The target was a DUF982 domain-containing protein from an unclassified Mesorhizobium.

Target sequence: MTGSSRFERPVVVQVSRHSSERVVFDVNDASNILLRHLHRQTAKRKAAMDACLQVLRGEAHPPVARRAFVAAALEAKLLRSD

Starting nanobody, numbered sequentially along the chain: QVQLAESGGGLVQAGGSLRLSCAASGRTSSIPIMGWFRQAPGKERDFVAGIFLVIGNTYYADSVKGRFTITRDNYKNTLYLQMDSLKPEDTAVYYCKGEGPLYSPDSEDDVWGQGTLVTVSS

This is the structural model for those sequences.
Amino acid sequence: MTGSSRFERPVVVQVSRHSSERVVFDVNDASNILLRHLHRQTAKRKAAMDACLQVLRGEAHPPVARRAFVAAALEAKLLRSD
Amino acid sequence: QVQLAESGGGLVQAGGSLRLSCAASGRTSSIPIMGWFRQAPGKERDFVAGIFLVIGNTYYADSVKGRFTITRDNYKNTLYLQMDSLKPEDTAVYYCKGEGPLYSPDSEDDVWGQGTLVTVSS
């Protein structure tokens, strides 16, 4: 399970237009963004949190969490590059 | 069917410490993620710290990293926030939050406590 949380390609987000871009390399980075910067409890945010937890528990693979995180980040207008 | 109750707030001098507690009751085994948020007067509610309960991963806001520590007592179903080196800007109502169950992405199933006031005087 070592390294099993890593994304095959990083996701770049910007949490406000006045902050530095952040590079999201793995499920832990994605969880950090979701917990700290996505406060609205939308269906896409909940799906992303659930997918991240599934990967951390060994019940899913990182691409599942990556796709859900990108959808949540796009909805929240944080996505810069995927 | 989960209830959260915070305690441990109060008045403290700058540089001091407090430990907040969040007691969880009800069907607590279904909550995979817990955390602390705070709301300063006239501000919006901000994330402070979070923990994935099964795996133990912890997450902190930049403004509290190195000063605050989130922990959990599995026997008591209690979440803690140890707050050290407190500053006047830490003054806020602190809320405990539980996220879950996450299997229903269309539902509002977050659980919040009632809050506990922390006042840090200079």

All structures and binding effects described here were predicted, and none was measured.

The first mutant carried Val54→Ser in the binder's CDR2, where valine had no steady contact with the target. Its predicted affinity was higher than that of the starting design, and it became the current lead. Ser54 grazed target Leu53 and Arg57, and a small polar group may have suited the arginine's surroundings better.

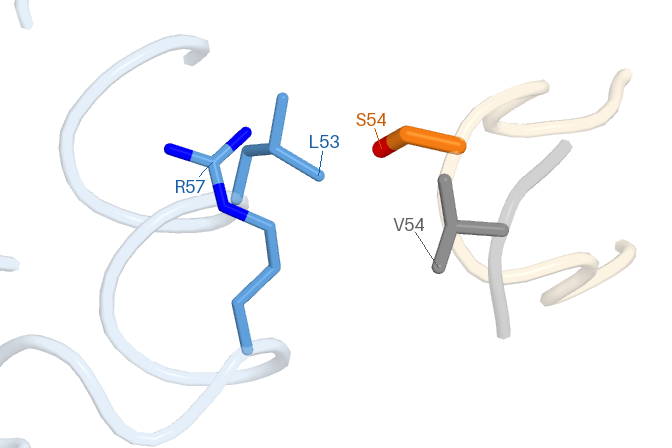
Val54→Ser near target Leu53 and Arg57, with the old side chain gray, the new one orange and target residues blue. Throughout, dashed lines are the polar contacts of just the one model drawn; a bond that most other predictions lack is treated as absent in the text.

Lys97→Tyr replaced a CDR3 lysine whose positive charge lay close to target Arg45. The mutation was predicted to hinder binding and was dropped. Tyr97 hydrogen-bonded to target Gln41, while binder Asp110 left Gln41 for a salt bridge with target Lys46. That rearrangement may have outweighed any relief from charge repulsion.

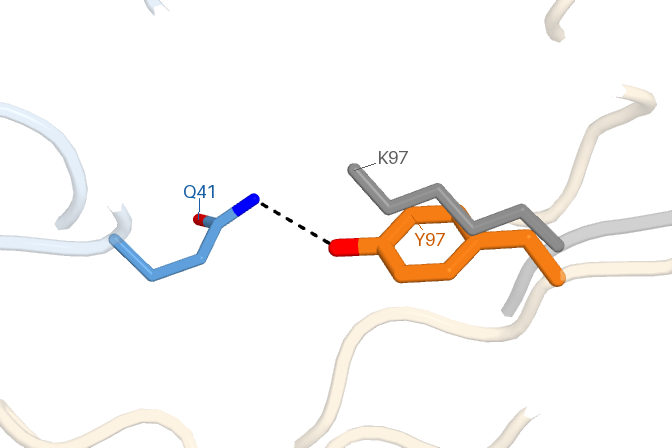
Lys97→Tyr beside target Gln41.

Leu102→Asp changed a CDR3 residue that rested against target Met49 and Asp50. The predicted change in binding was a large decrease, so leucine stayed. The mutant could not be placed reliably on the target. Aspartate probably sacrificed hydrophobic contact and brought a repelling charge toward Asp50.

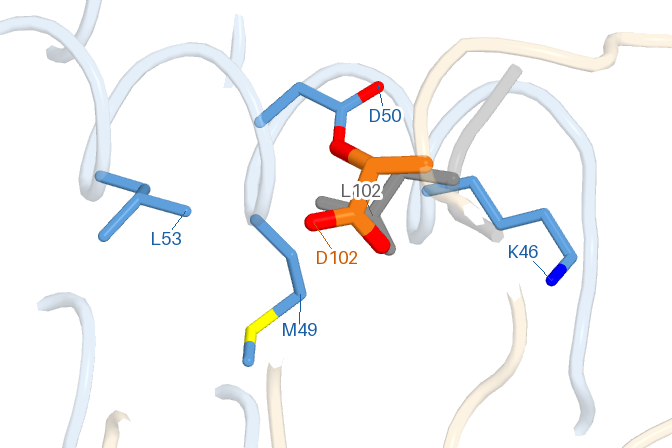
Leu102→Asp with target Lys46, Met49, Asp50 and Leu53.

Phe52→Glu in CDR2 was paired with Asp110→Thr in CDR3. The phenylalanine had touched target Met49, Leu53 and Leu56, and the aspartate had hydrogen-bonded to target Gln41. Modelled affinity fell below that of the current lead, and neither mutation was kept. The binder sat differently, with Glu52 touching target Leu35 and forming a salt bridge to Arg45, while Thr110 had no stable partner. Losing the ring's hydrophobic contacts was a plausible cost, but the two effects could not be separated.

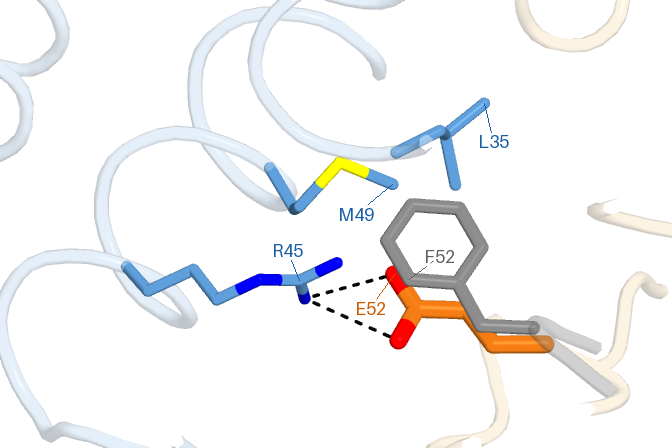
Phe52→Glu with target Leu35, Arg45 and Met49, the old binder laid onto the new pose.

Ile33→Tyr in CDR1 came with Asp109→Thr in CDR3. Ile33 had leaned on target Met49, whereas Asp109 had no lasting contact. Together they were expected to hinder binding, and both were discarded. Tyr33 reached target Leu35 as well as Met49, and Thr109 brushed target Lys46. The ring may have crowded the interface, though either mutation could have been responsible.

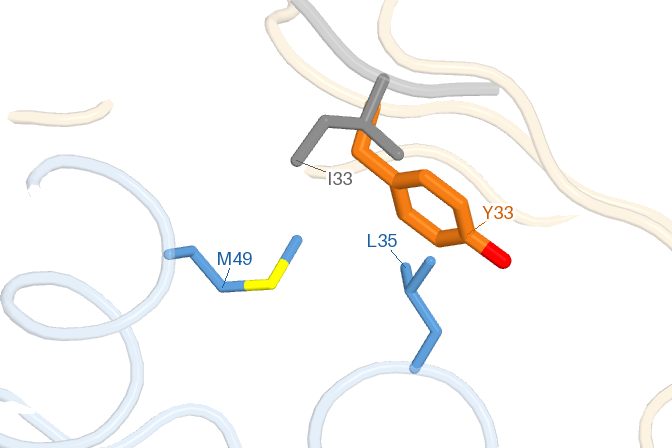
Ile33→Tyr beside target Leu35 and Met49.

Ser54→Phe replaced the CDR2 serine that lightly touched target Leu53 and Arg57. The computed effect was a decrease in binding, so serine remained. No dependable pose emerged. Since serine had also outperformed valine, the position seemed to prefer a small polar residue to a hydrophobic one.

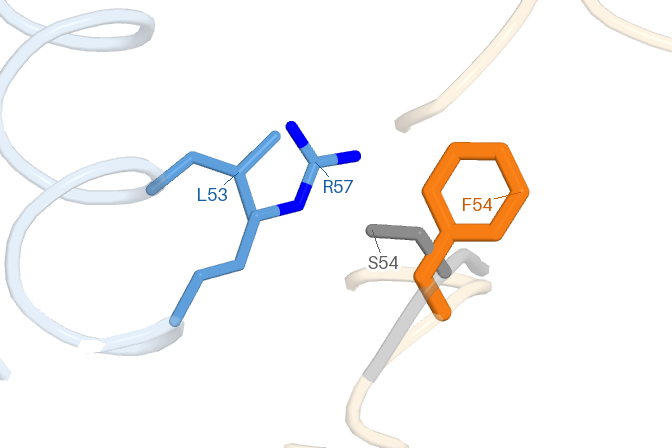
Ser54→Phe near target Leu53 and Arg57.

Asp109→Tyr altered the CDR3 aspartate that lacked a steady target partner. Predicted affinity was lower than the current lead's, and the mutant was set aside. Tyr109 found no partner either, but binder Leu102 shifted from target Met49 to Ala47, and binder Asp110 traded its hydrogen bond to target Gln41 for a salt bridge to Lys46. The cost probably arose indirectly, through a change in the loop.

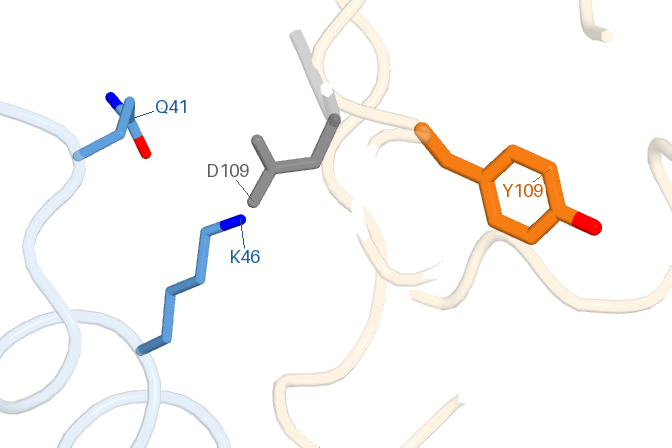
Asp109→Tyr with target Gln41 and Lys46.

Phe52→Ile and Tyr59→Phe were combined in CDR2. Phe52 had covered target Met49, Leu53 and Leu56, while Tyr59 had hydrogen-bonded to target Asn28 and lain along Ser31, Asn32 and Leu35. The pair was predicted to hinder binding severely and was not retained. The bound arrangement was uncertain. Losing one residue's ring, the other's hydroxyl or both could have explained the result.

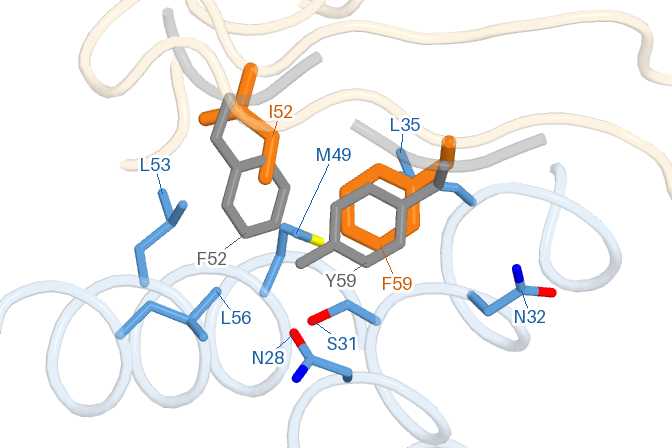
Phe52→Ile and Tyr59→Phe with target Asn28, Ser31, Asn32, Leu35, Met49, Leu53 and Leu56.

Ile33→Lys exchanged the CDR1 isoleucine that contacted target Met49. The modelled result was a steep decrease in binding, leaving the current lead unchanged. No trustworthy complex was obtained. A long, charged side chain was probably ill suited to this hydrophobic spot.

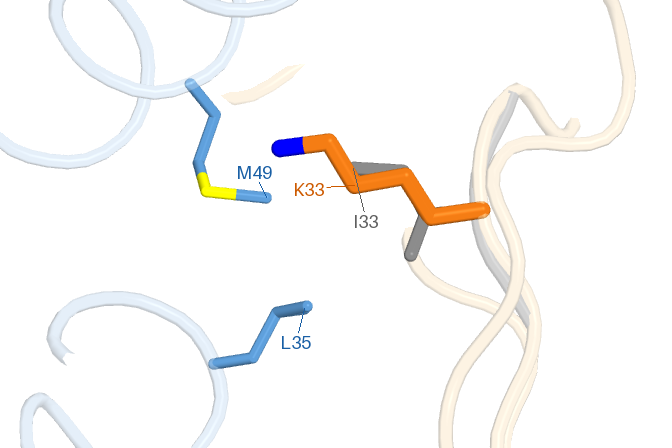
Ile33→Lys laid onto the earlier design's pose, with target Leu35 and Met49.

Asn57→Trp changed a CDR2 residue in light contact with target Asn28 and Leu56. Computed affinity was far below that of the current lead, so asparagine stayed. The mutant's position could not be established, and the bulky indole may simply have lacked room.

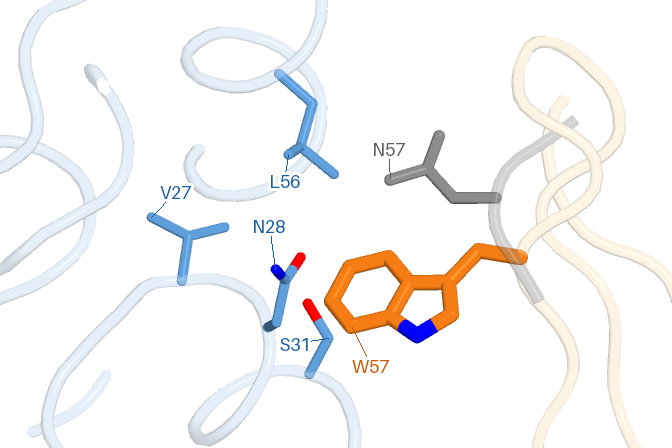
Asn57→Trp with target Val27, Asn28, Ser31 and Leu56.

Glu99→Asp shortened a CDR3 side chain that formed a salt bridge with target Arg45. It was predicted to hinder binding greatly and was rejected. No reliable pose showed why, but the shorter side chain may have left its charge poorly paired within the interface.

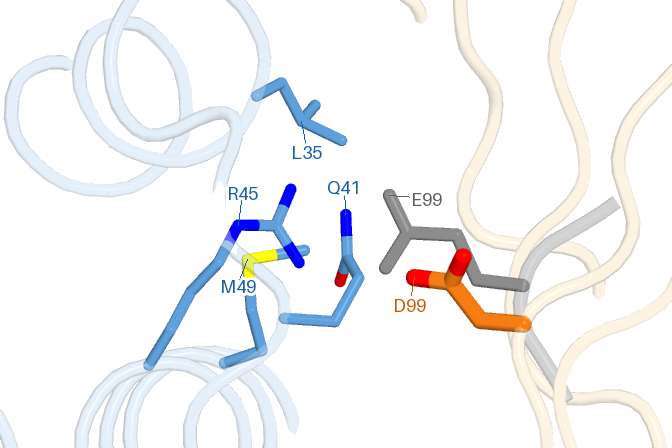
Glu99→Asp with target Leu35, Gln41, Arg45 and Met49.

Pro32→Ile and Glu99→Tyr replaced a CDR1 proline that skimmed target Leu53 and the same glutamate paired with target Arg45. The expected change in binding was a large decrease, and neither was carried forward. The binding geometry was unresolved. Added bulk or an altered CDR1 shape could have contributed, but neither mutation was tried alone.

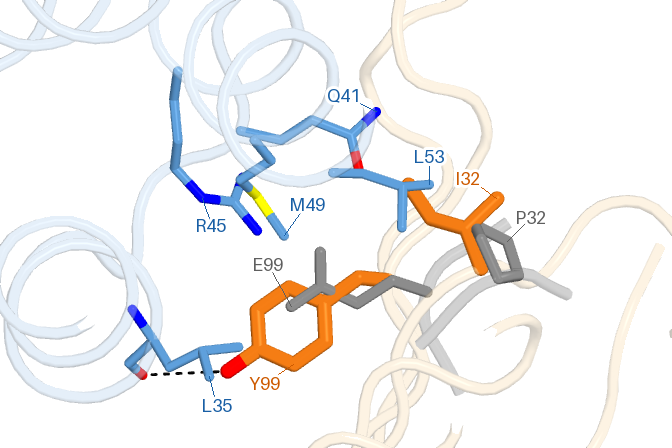
Pro32→Ile and Glu99→Tyr with target Leu35, Gln41, Arg45, Met49 and Leu53.

Ile33→Ala shortened the CDR1 side chain resting on target Met49. Predicted affinity was far higher, and this mutant became the current lead. Ala33 only brushed target Leu35 and Met49, but binder Phe52 gained contact with Leu35, and the backbone of binder Pro101 hydrogen-bonded to target Lys46. A small residue probably let the surrounding loops settle closer, consistent with the poorer showing of the tyrosine and lysine mutants.

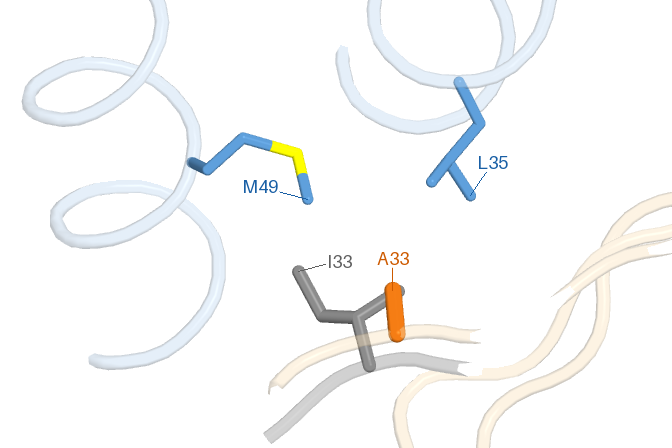
Ile33→Ala beside target Leu35 and Met49.

Ile55→Val in CDR2 accompanied Glu99→Thr in CDR3. Ile55 had touched target Leu53, Leu56 and Arg57, while Glu99 had a hydrogen bond to target Gln41 and its salt bridge to Arg45. The pair was predicted to help binding, and both entered the current lead. Val55 kept the Leu53 and Arg57 contacts, and Thr99 met target Met49. Binder Pro32, Ala33 and Phe37 settled against target Met49, Leu35 and Arg36, respectively, although binder Pro101 lost its bond to Lys46 and binder Asp110 let go of Gln41. Closer packing may have repaid the lost polar contacts, but neither mutation could be credited alone.

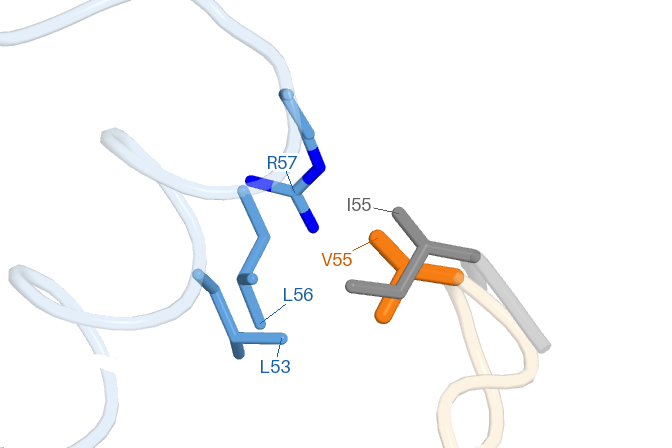
Ile55→Val with target Leu53, Leu56 and Arg57.

Leu102→Trp enlarged the CDR3 residue lying against target Lys46, Met49 and Asp50. The computed change in binding was a sharp decrease, so leucine was retained. Trp102 touched Lys46 and Met49 but not Asp50. Binder Ala33 lost contact with target Leu35, binder Asp106 its backbone hydrogen bond to Lys46, and binder Asp109 a salt bridge to target Arg40. The larger ring may have pushed these regions apart.

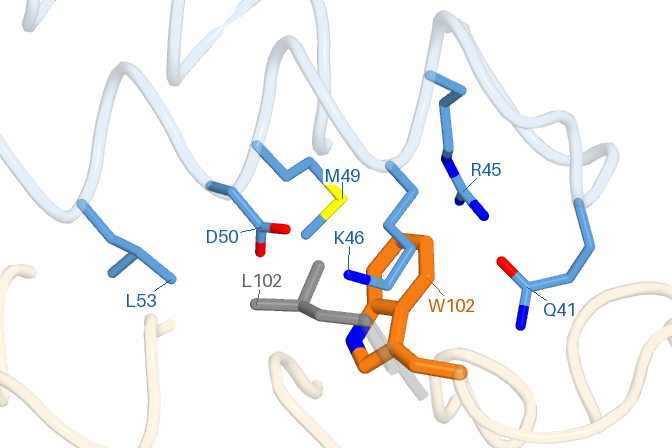
Leu102→Trp with target Gln41, Arg45, Lys46, Met49, Asp50 and Leu53.

Gly50→Glu added a side chain where CDR2 just reached target Leu35. Modelled affinity was far lower than the current lead's, and glycine stayed. The mutant had no well-defined placement, possibly because a charged side chain could not be accommodated so close to the leucine.

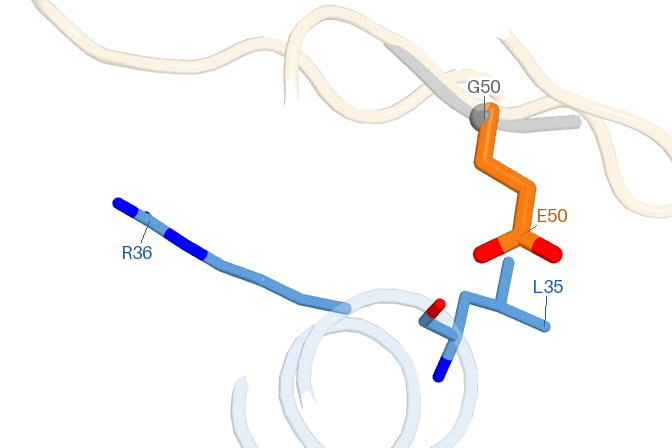
Gly50→Glu laid onto the earlier design's pose, with target Leu35 and Arg36.

The best design overall carried Ile33→Ala, Val54→Ser, Ile55→Val and Glu99→Thr. It was predicted to bind far better than the starting nanobody, and its interface was modelled with confidence.

Final sequence: QVQLAESGGGLVQAGGSLRLSCAASGRTSSIPAMGWFRQAPGKERDFVAGIFLSVGNTYYADSVKGRFTITRDNYKNTLYLQMDSLKPEDTAVYYCKGTGPLYSPDSEDDVWGQGTLVTVSS

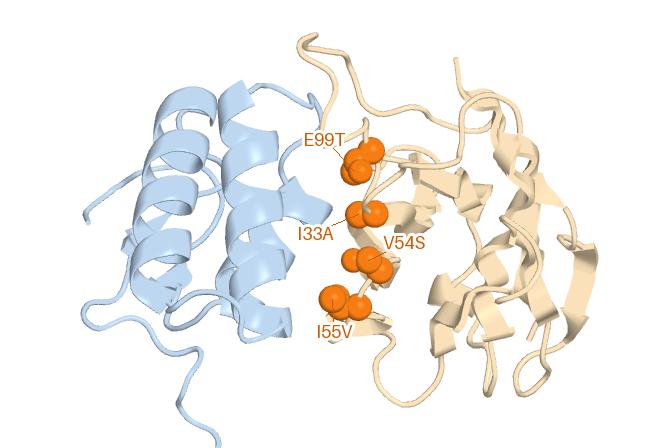
The whole final complex, with the target pale blue, the binder pale orange and the side chains that differ from the start as orange spheres.

The predictions favored a binder that fitted closely over the target's helical patch of Leu35, Met49, Leu53 and Leu56. In the best design, the binder's aromatic Phe52 and medium-sized aliphatic Leu102 covered this patch, with Tyr59 supplying both a ring and a hydrogen bond to target Asn28. Small residues were preferred around them: alanine at 33, glycine at 50 and serine at 54, which ultimately hydrogen-bonded to target Arg57. Val55 and Thr99 were favored as a pair, so a salt bridge from position 99 was not essential. At the polar edge, binder Lys97 hydrogen-bonded to target His39 and the Leu38 backbone, while the binder's acidic Asp109 and Asp110 paired with target Arg40 and Arg45.

The predictions argued against introducing charge at binder positions 33, 50 or 102, against large aromatics at 54, 57, 97, 102 or 109, and against aspartate at 99. Replacing Phe52 or Tyr59 was also disfavored, although that evidence came only from double mutants.